# Mutating a minibinder against a Bacillales RNA polymerase

The target is RNA polymerase from Bacillales, and the sequence used may be a single domain of it.

Target sequence: MEKTVMRAIEGNEKAFRQLLYQHEAQMYRMAYIYVQHEQDALDVVQESALKAHQKLTTLQAPAHFTTWLTRIVINTAHDFLRKRGRMTYVDYDDLPEPVHIEEPTQLILADVLRVLSPQEKDVIILRFYYDYTISQTAEMLRLKLGTTKTILYRALQKLRNEMEASE

Starting minibinder: MEEQRELFRTLKRNARRIRRENRGNGSARPKLRELDRLIRETQRRFDRGQEAPELIFEIIFLIVEIEIGQFDLDEAIAAQ

Backbone model:
Amino acid sequence: MEKTVMRAIEGNEKAFRQLLYQHEAQMYRMAYIYVQHEQDALDVVQESALKAHQKLTTLQAPAHFTTWLTRIVINTAHDFLRKRGRMTYVDYDDLPEPVHIEEPTQLILADVLRVLSPQEKDVIILRFYYDYTISQTAEMLRLKLGTTKTILYRALQKLRNEMEASE
Amino acid sequence: MEEQRELFRTLKRNARRIRRENRGNGSARPKLRELDRLIRETQRRFDRGQEAPELIFEIIFLIVEIEIGQFDLDEAIAAQ
Repeated sequence: MEKTVMRAIEGNEKAFRQLLYQHEAQMYRMAYIYVQHEQDALDVVQESALKAHQKLTTLQAPAHFTTWLTRIVINTAHDFLRKRGRMTYVDYDDLPEPVHIEEPTQLILADVLRVLSPQEKDVIILRFYYDYTISQTAEMLRLKLGTTKTILYRALQKLRNEMEASE
Repeated sequence: MEEQRELFRTLKRNARRIRRENRGNGSARPKLRELDRLIRETQRRFDRGQEAPELIFEIIFLIVEIEIGQFDLDEAIAAQ
């Protein structure tokens, strides 16, 4: 991967597309956790890919590619949520539910995670989808370690309550 | 099913790290044993082609409880 990342930094478009293909499914899963809507998640992935291409020169070392890309996806998802909250009063509950339409596979774990705030989702995704330690998660999100632990605790309590209610 | 298997793979890596970080921590030992049991049970379910979302969440809860347990102790000491 690092060799391919270096080639992409040097302007090799095929290398950059290869990196995106390798990460596309993970980017989609992450985006869906935030936006809870299939087309919105695809829009976040597309915008993230565009931003990654534009910002590739900001990548300081090839070894940081996955962390760097993860930050772009998280930030893009947050930007998307802020725009959706300001710009539309279309309630997803008011839209007709598709019937007998093939949909992208929904992430069953993402449904349980919808009770979490965006910041709680950030911490859960980094800790468990990306295997960052609590310290690394705090650094990624520019939070104090104690704050990050508190967010994890609140996320845990919300998830436990949700799982008990669905039993 | 692919999501659960990928998340489970990450949770197994988490569990290995948590075991290393709590080597010699006797108060975490019962939770570490339960974590190992849940991982084995989840693996058996996946080997049968079955989903195990409830076991995935139990593993997550337990990992956080082990990590936060040290946090609560540290905060209690700092408050003195």

All structures and effects on binding described here are computed, not measured, and rest on how a structure prediction model judged each interface.

1. The binder mutations F61I and E67K, made together in the starting design, are predicted to impair binding. In the starting design, Phe61 in the binder's third helix lies against the target's Leu156, Leu159 and Arg160, while Glu67 forms a salt bridge with the target's Arg127 and touches Ile134. The variant cannot be placed reliably on the target, so its new contacts are unknown. Isoleucine may cover less of the hydrophobic patch, and lysine would put a positive charge near Arg127, but their effects cannot be separated. The starting design remains the running best.

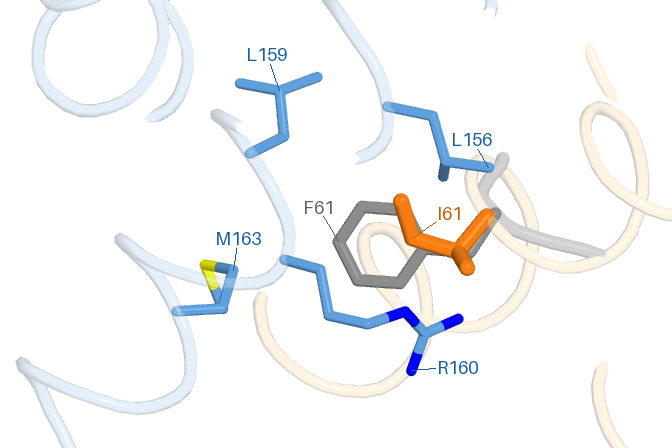
F61I near the target's Leu156, Leu159, Arg160 and Met163, with the variant laid onto the earlier design's pose; in the close-ups, the old side chain is gray, the new one orange and target residues blue. The close-ups each come from a single predicted structure, whose polar contacts are dashed; the text counts only contacts that most of the models share.

2. With N14S, predicted binding is stronger. Asn14, in the binder's first helix, hydrogen bonds to the target's Arg127, including its backbone, and to Asp131. Ser14 retains a hydrogen bond to Arg127 alone, so the contacts do not account for the gain. One possibility is that the shorter polar side chain fits more easily between these charged residues. N14S is carried forward, and this variant becomes the running best.

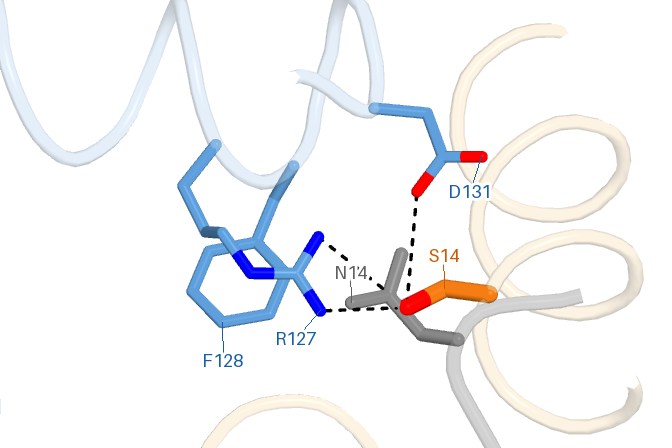
N14S beside the target's Arg127, Phe128 and Asp131.

3. R13Y leaves predicted affinity about where it was. Arg13 in the first helix makes a salt bridge with the target's Asp131, whereas the uncharged tyrosine only grazes that residue. The bridge seems dispensable, perhaps because the binder's Arg17 can also pair with Asp131. The running best keeps Arg13.

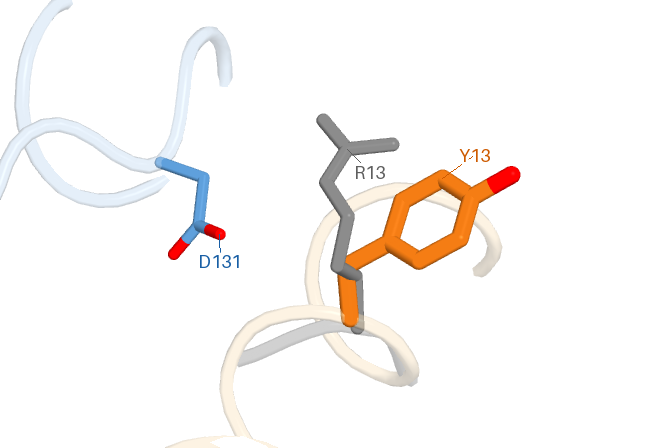
R13Y next to the target's Asp131.

4. T10L is expected to hurt binding. Thr10 in the first helix hydrogen bonds to the backbone of the target's Tyr129 and nestles against Tyr129, Tyr130 and Asp131. With leucine there, the prediction yields no dependable arrangement of the complex. Leucine is larger and has no side-chain group that can hydrogen bond, so it probably suits this close approach to the target's backbone poorly. Thr10 stays.

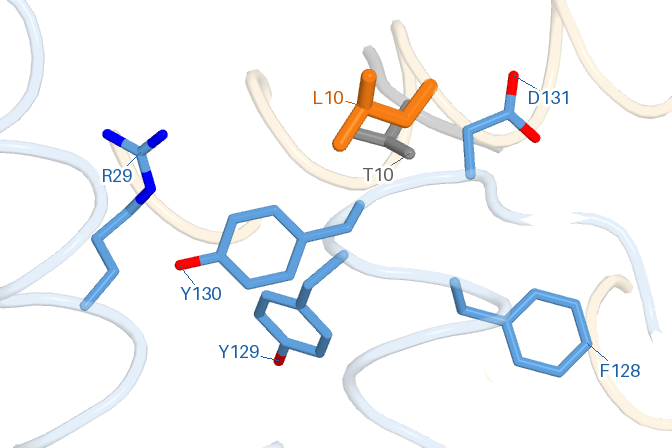
T10L among the target's Arg29, Phe128, Tyr129, Tyr130 and Asp131.

5. Predicted binding is essentially unchanged by Q50D. Position 50 lies in a binder loop, and neither glutamine nor aspartate makes lasting contact with the target. Elsewhere, the salt bridge from the binder's Glu65 to the target's Arg160 disappears without evident cost. The mutation is not adopted.

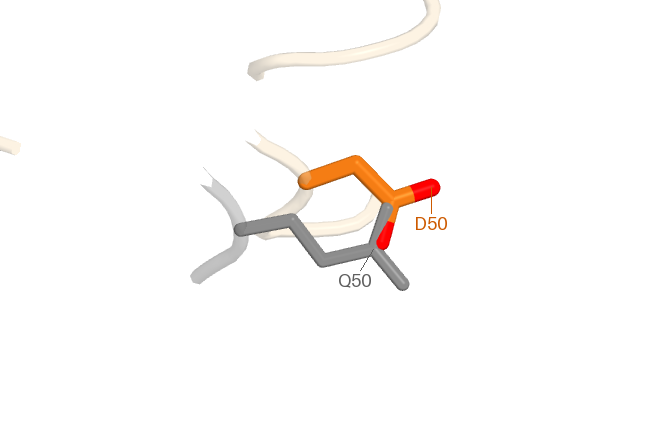
Q50D, with no target residue close enough to be drawn.

6. T10N is predicted to make little difference to binding. Threonine bonds to the backbone of the target's Tyr129, and asparagine hydrogen bonds to the backbones of both Phe128 and Tyr129 while still touching Asp131. Farther away, the binder's Ile63 loses contact with Phe128. Asparagine is close to leucine in shape yet is tolerated, which suggests that hydrogen bonding matters at position 10. The running best retains threonine.

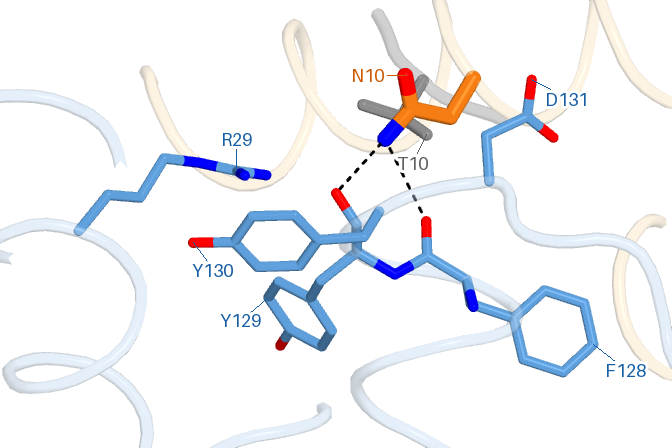
T10N with the target's Arg29, Phe128, Tyr129, Tyr130 and Asp131.

7. Predicted affinity falls sharply with T10W. Where Thr10 fits against the target's Tyr129, Tyr130 and Asp131, tryptophan leaves the binder's placement uncertain. Its large, rigid ring system probably cannot fit the space or reproduce threonine's bond to the backbone. Together with the leucine and asparagine results, this points to a site for a compact polar side chain. The variant is discarded.

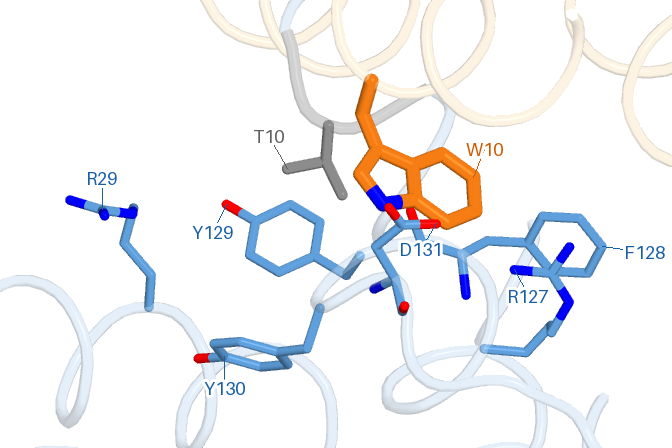
T10W amid the target's Arg29, Arg127, Phe128, Tyr129, Tyr130 and Asp131.

8. F57G is predicted to weaken binding. Phe57 in the third helix rests on a hydrophobic patch formed by the target's Leu109, Val112, Leu159 and Met163. Glycine has no side chain and keeps only a faint contact with Met163. The loss of buried nonpolar surface is the likely cause, and glycine's flexibility may also loosen the helix. Phe57 is retained.

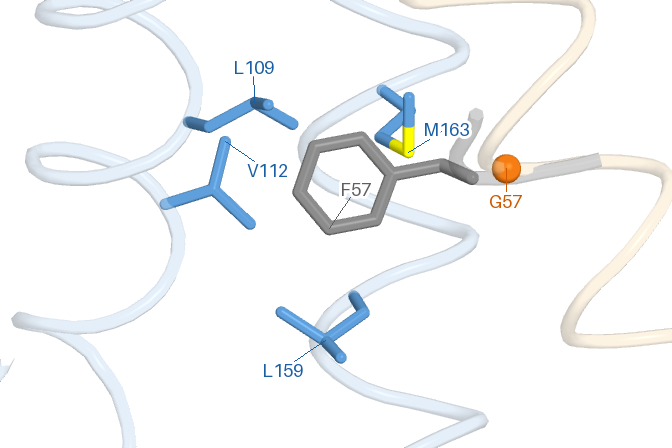
F57G facing the target's Leu109, Val112, Leu159 and Met163.

9. Combining S14E with F57Y is expected to hurt binding. In the running best, Ser14 hydrogen bonds to the target's Arg127 and Phe57 occupies the hydrophobic patch around Val112 and Leu159. The double mutant has no trustworthy modelled position. Glutamate brings extra length and a negative charge near the target's Asp131, while tyrosine adds a hydroxyl in nonpolar surroundings. Either or both could be responsible, and neither is kept.

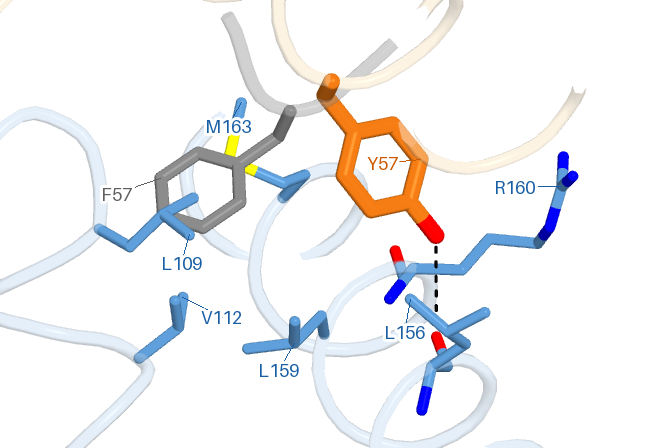
F57Y near the target's Leu109, Val112, Leu156, Leu159, Arg160 and Met163.

10. E6Q has no appreciable effect on predicted binding. Glu6 in the first helix both lies against the target's Arg29 and forms a salt bridge with it. Glutamine, similar in size but neutral, preserves the contact and gives up the bridge. The charge pair therefore appears to contribute little. The running best is unchanged.

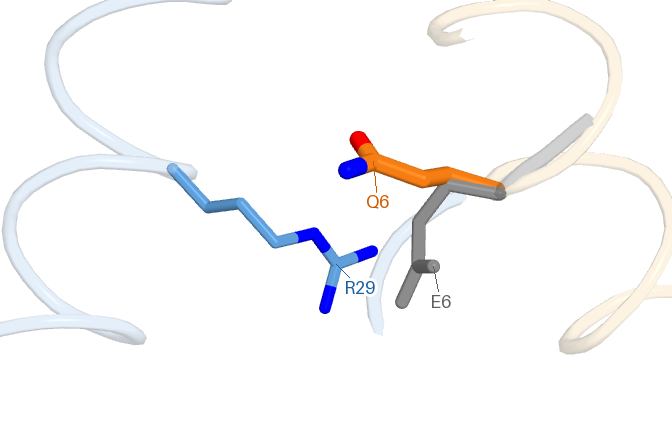
E6Q beside the target's Arg29.

11. Predicted affinity holds steady with Q80E. Gln80, the binder's last residue, brushes the target's Thr150 and Arg154, and glutamate brushes only Arg154, forming no salt bridge despite its opposite charge. Elsewhere, the binder's Phe61 gains contact with the target's Met163, and the bridge from the binder's Arg13 to Asp131 is lost. The chain end seems too loosely engaged to matter, and Gln80 stays.

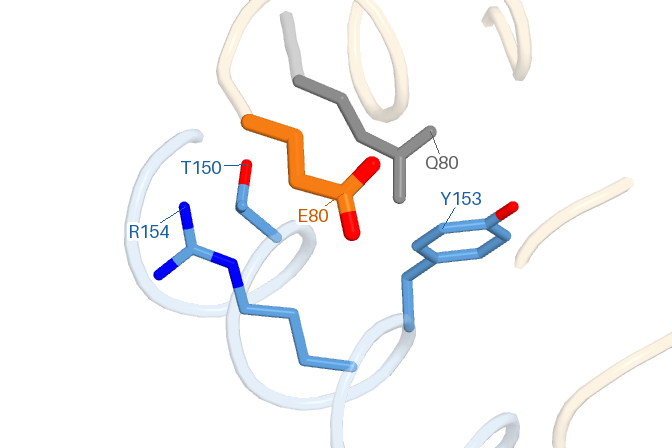
Q80E near the target's Thr150, Tyr153 and Arg154.

12. When E6L and I60T are made together, predicted binding is weaker. Leu6 still touches the target's Arg29 but cannot form glutamate's salt bridge. In the third helix, Thr60 still meets the target's Phe128, as Ile60 does, but offers the ring a smaller and more polar surface. Since E6Q shows that the bridge can be spared, I60T is a plausible cause, although neither mutation is tested alone and leucine may carry its own cost. Both are dropped.

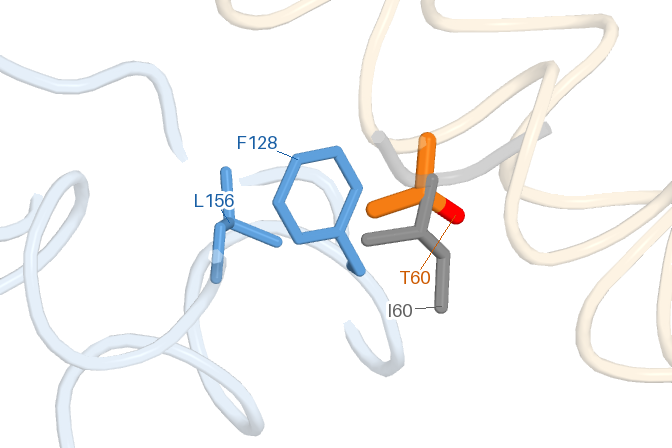
I60T alongside the target's Phe128 and Leu156.

13. E3D is expected neither to help nor to hurt. Glu3, near the start of the first helix, leans on the target's Tyr129, which the shorter aspartate scarcely reaches. A salt bridge also appears between the binder's Asp72 and the target's Lys149. These changes may offset each other, or both may be minor. The running best keeps Glu3.

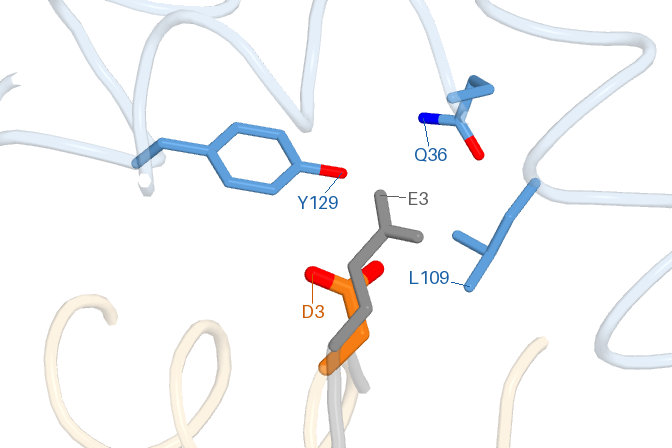
E3D with the target's Gln36, Leu109 and Tyr129.

14. The pair E54R and I68L, both in the third helix, is predicted to improve binding. Glu54 makes only marginal contact with the target's Met163, whereas Arg54 lies along it, hydrogen bonds to its backbone and forms a salt bridge with Glu167. In the running best, Ile68 just reaches the target's Tyr153, while Leu68 settles against Ile134, Lys149 and Tyr153. Arginine complements the acidic end of the target chain, and leucine's different branching seems to fit its surroundings better. The credit cannot be divided between them. Both join N14S in the new running best.

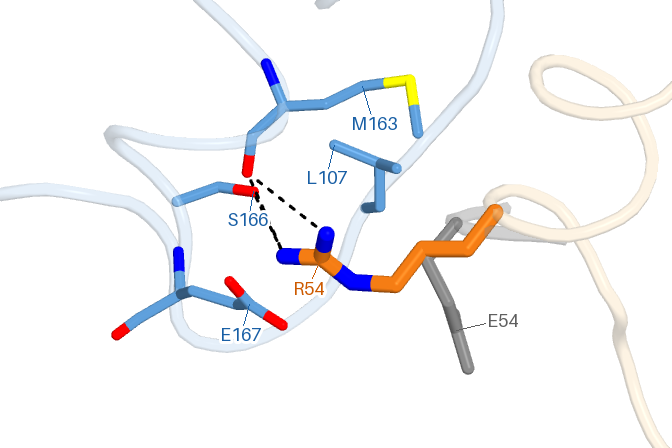
E54R near the target's Leu107, Met163, Ser166 and Glu167.

15. With T10I and F61K together, predicted binding is much weaker. In the running best, Thr10 contacts the target's Tyr129 and Asp131, and Phe61 covers Leu156, Leu159, Arg160 and Met163. No reliable complex emerges for the variant. Isoleucine removes the hydroxyl from a position that seems to favor polar side chains, and lysine brings a positive charge to a largely hydrophobic patch beside Arg160. Both are plausible liabilities, though their shares are unknown, and the running best stands.

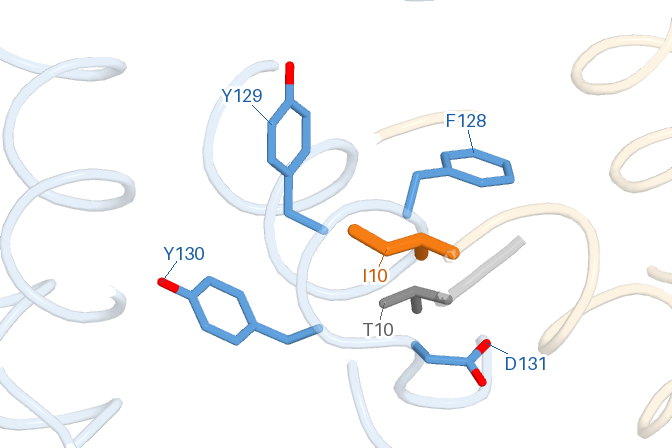
T10I against the target's Phe128, Tyr129, Tyr130 and Asp131.

16. Predicted affinity rises greatly with V64A. Val64 in the third helix touches the target's Phe128, Leu152 and Leu156, and of these Ala64 touches only Leu156. In the first helix, the binder's Glu6 gains contact with the target's Arg29, while Glu3 loses a hydrogen bond to Tyr129. These contacts alone do not explain so large a gain. Valine may crowd the center of the interface, so that alanine lets the helix seat more comfortably, and alanine also favors helix formation more than valine does. V64A is carried forward.

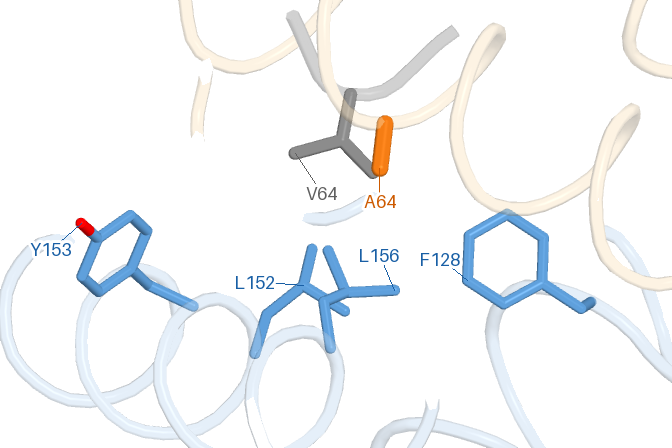
V64A opposite the target's Phe128, Leu152, Tyr153 and Leu156.

The best design overall carries N14S, E54R, V64A and I68L. Its predicted binding is much stronger than that of the starting design, and its interface is modelled with confidence.

Final minibinder: MEEQRELFRTLKRSARRIRRENRGNGSARPKLRELDRLIRETQRRFDRGQEAPRLIFEIIFLIAEIELGQFDLDEAIAAQ

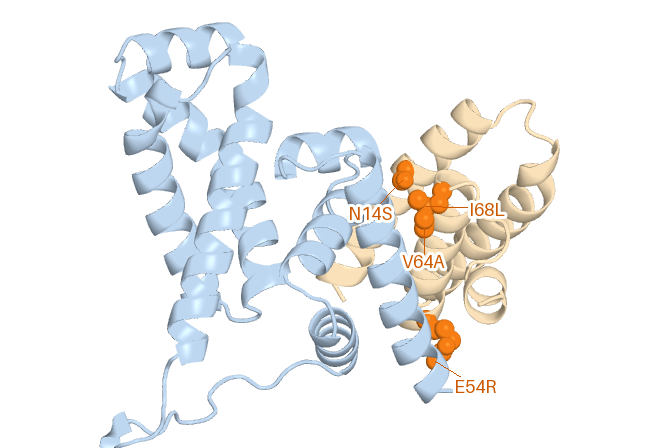
The whole final complex, with the target in pale blue, the binder in pale orange and side chains that differ from the start as orange spheres.

For this target, the predictions favor a hydrophobic core supplied mainly by the binder's third helix. Phe57 covers the target's Leu109, Val112 and Met163, and Phe61 covers Leu156, Leu159, Arg160 and Met163, while the binder's Leu11, Ile60 and Ile63 gather around the target's Phe128. These positions appear to need substantial nonpolar side chains, although only Phe57 is tested alone. Position 64 is the exception, where the small alanine is strongly preferred to valine.

Along the target's stretch from Arg127 to Asp131, the predictions favor compact hydrogen-bonding residues: threonine or asparagine at binder position 10, and serine at 14. The final model also pairs the binder's Glu67 with the target's Arg127. Arg54, reaching the target's Glu167, and Leu68, against its Lys149 and Leu152, are favored as a pair. The substitutions tried singly at binder positions 3, 6, 13, 50 and 80 matter little.

The changes to avoid are bulky nonpolar side chains at position 10 and removal of the ring at 57. On the weaker evidence of double mutants, the predictions also discourage glutamate at 14, tyrosine at 57, threonine at 60, isoleucine or lysine at 61, and lysine at 67.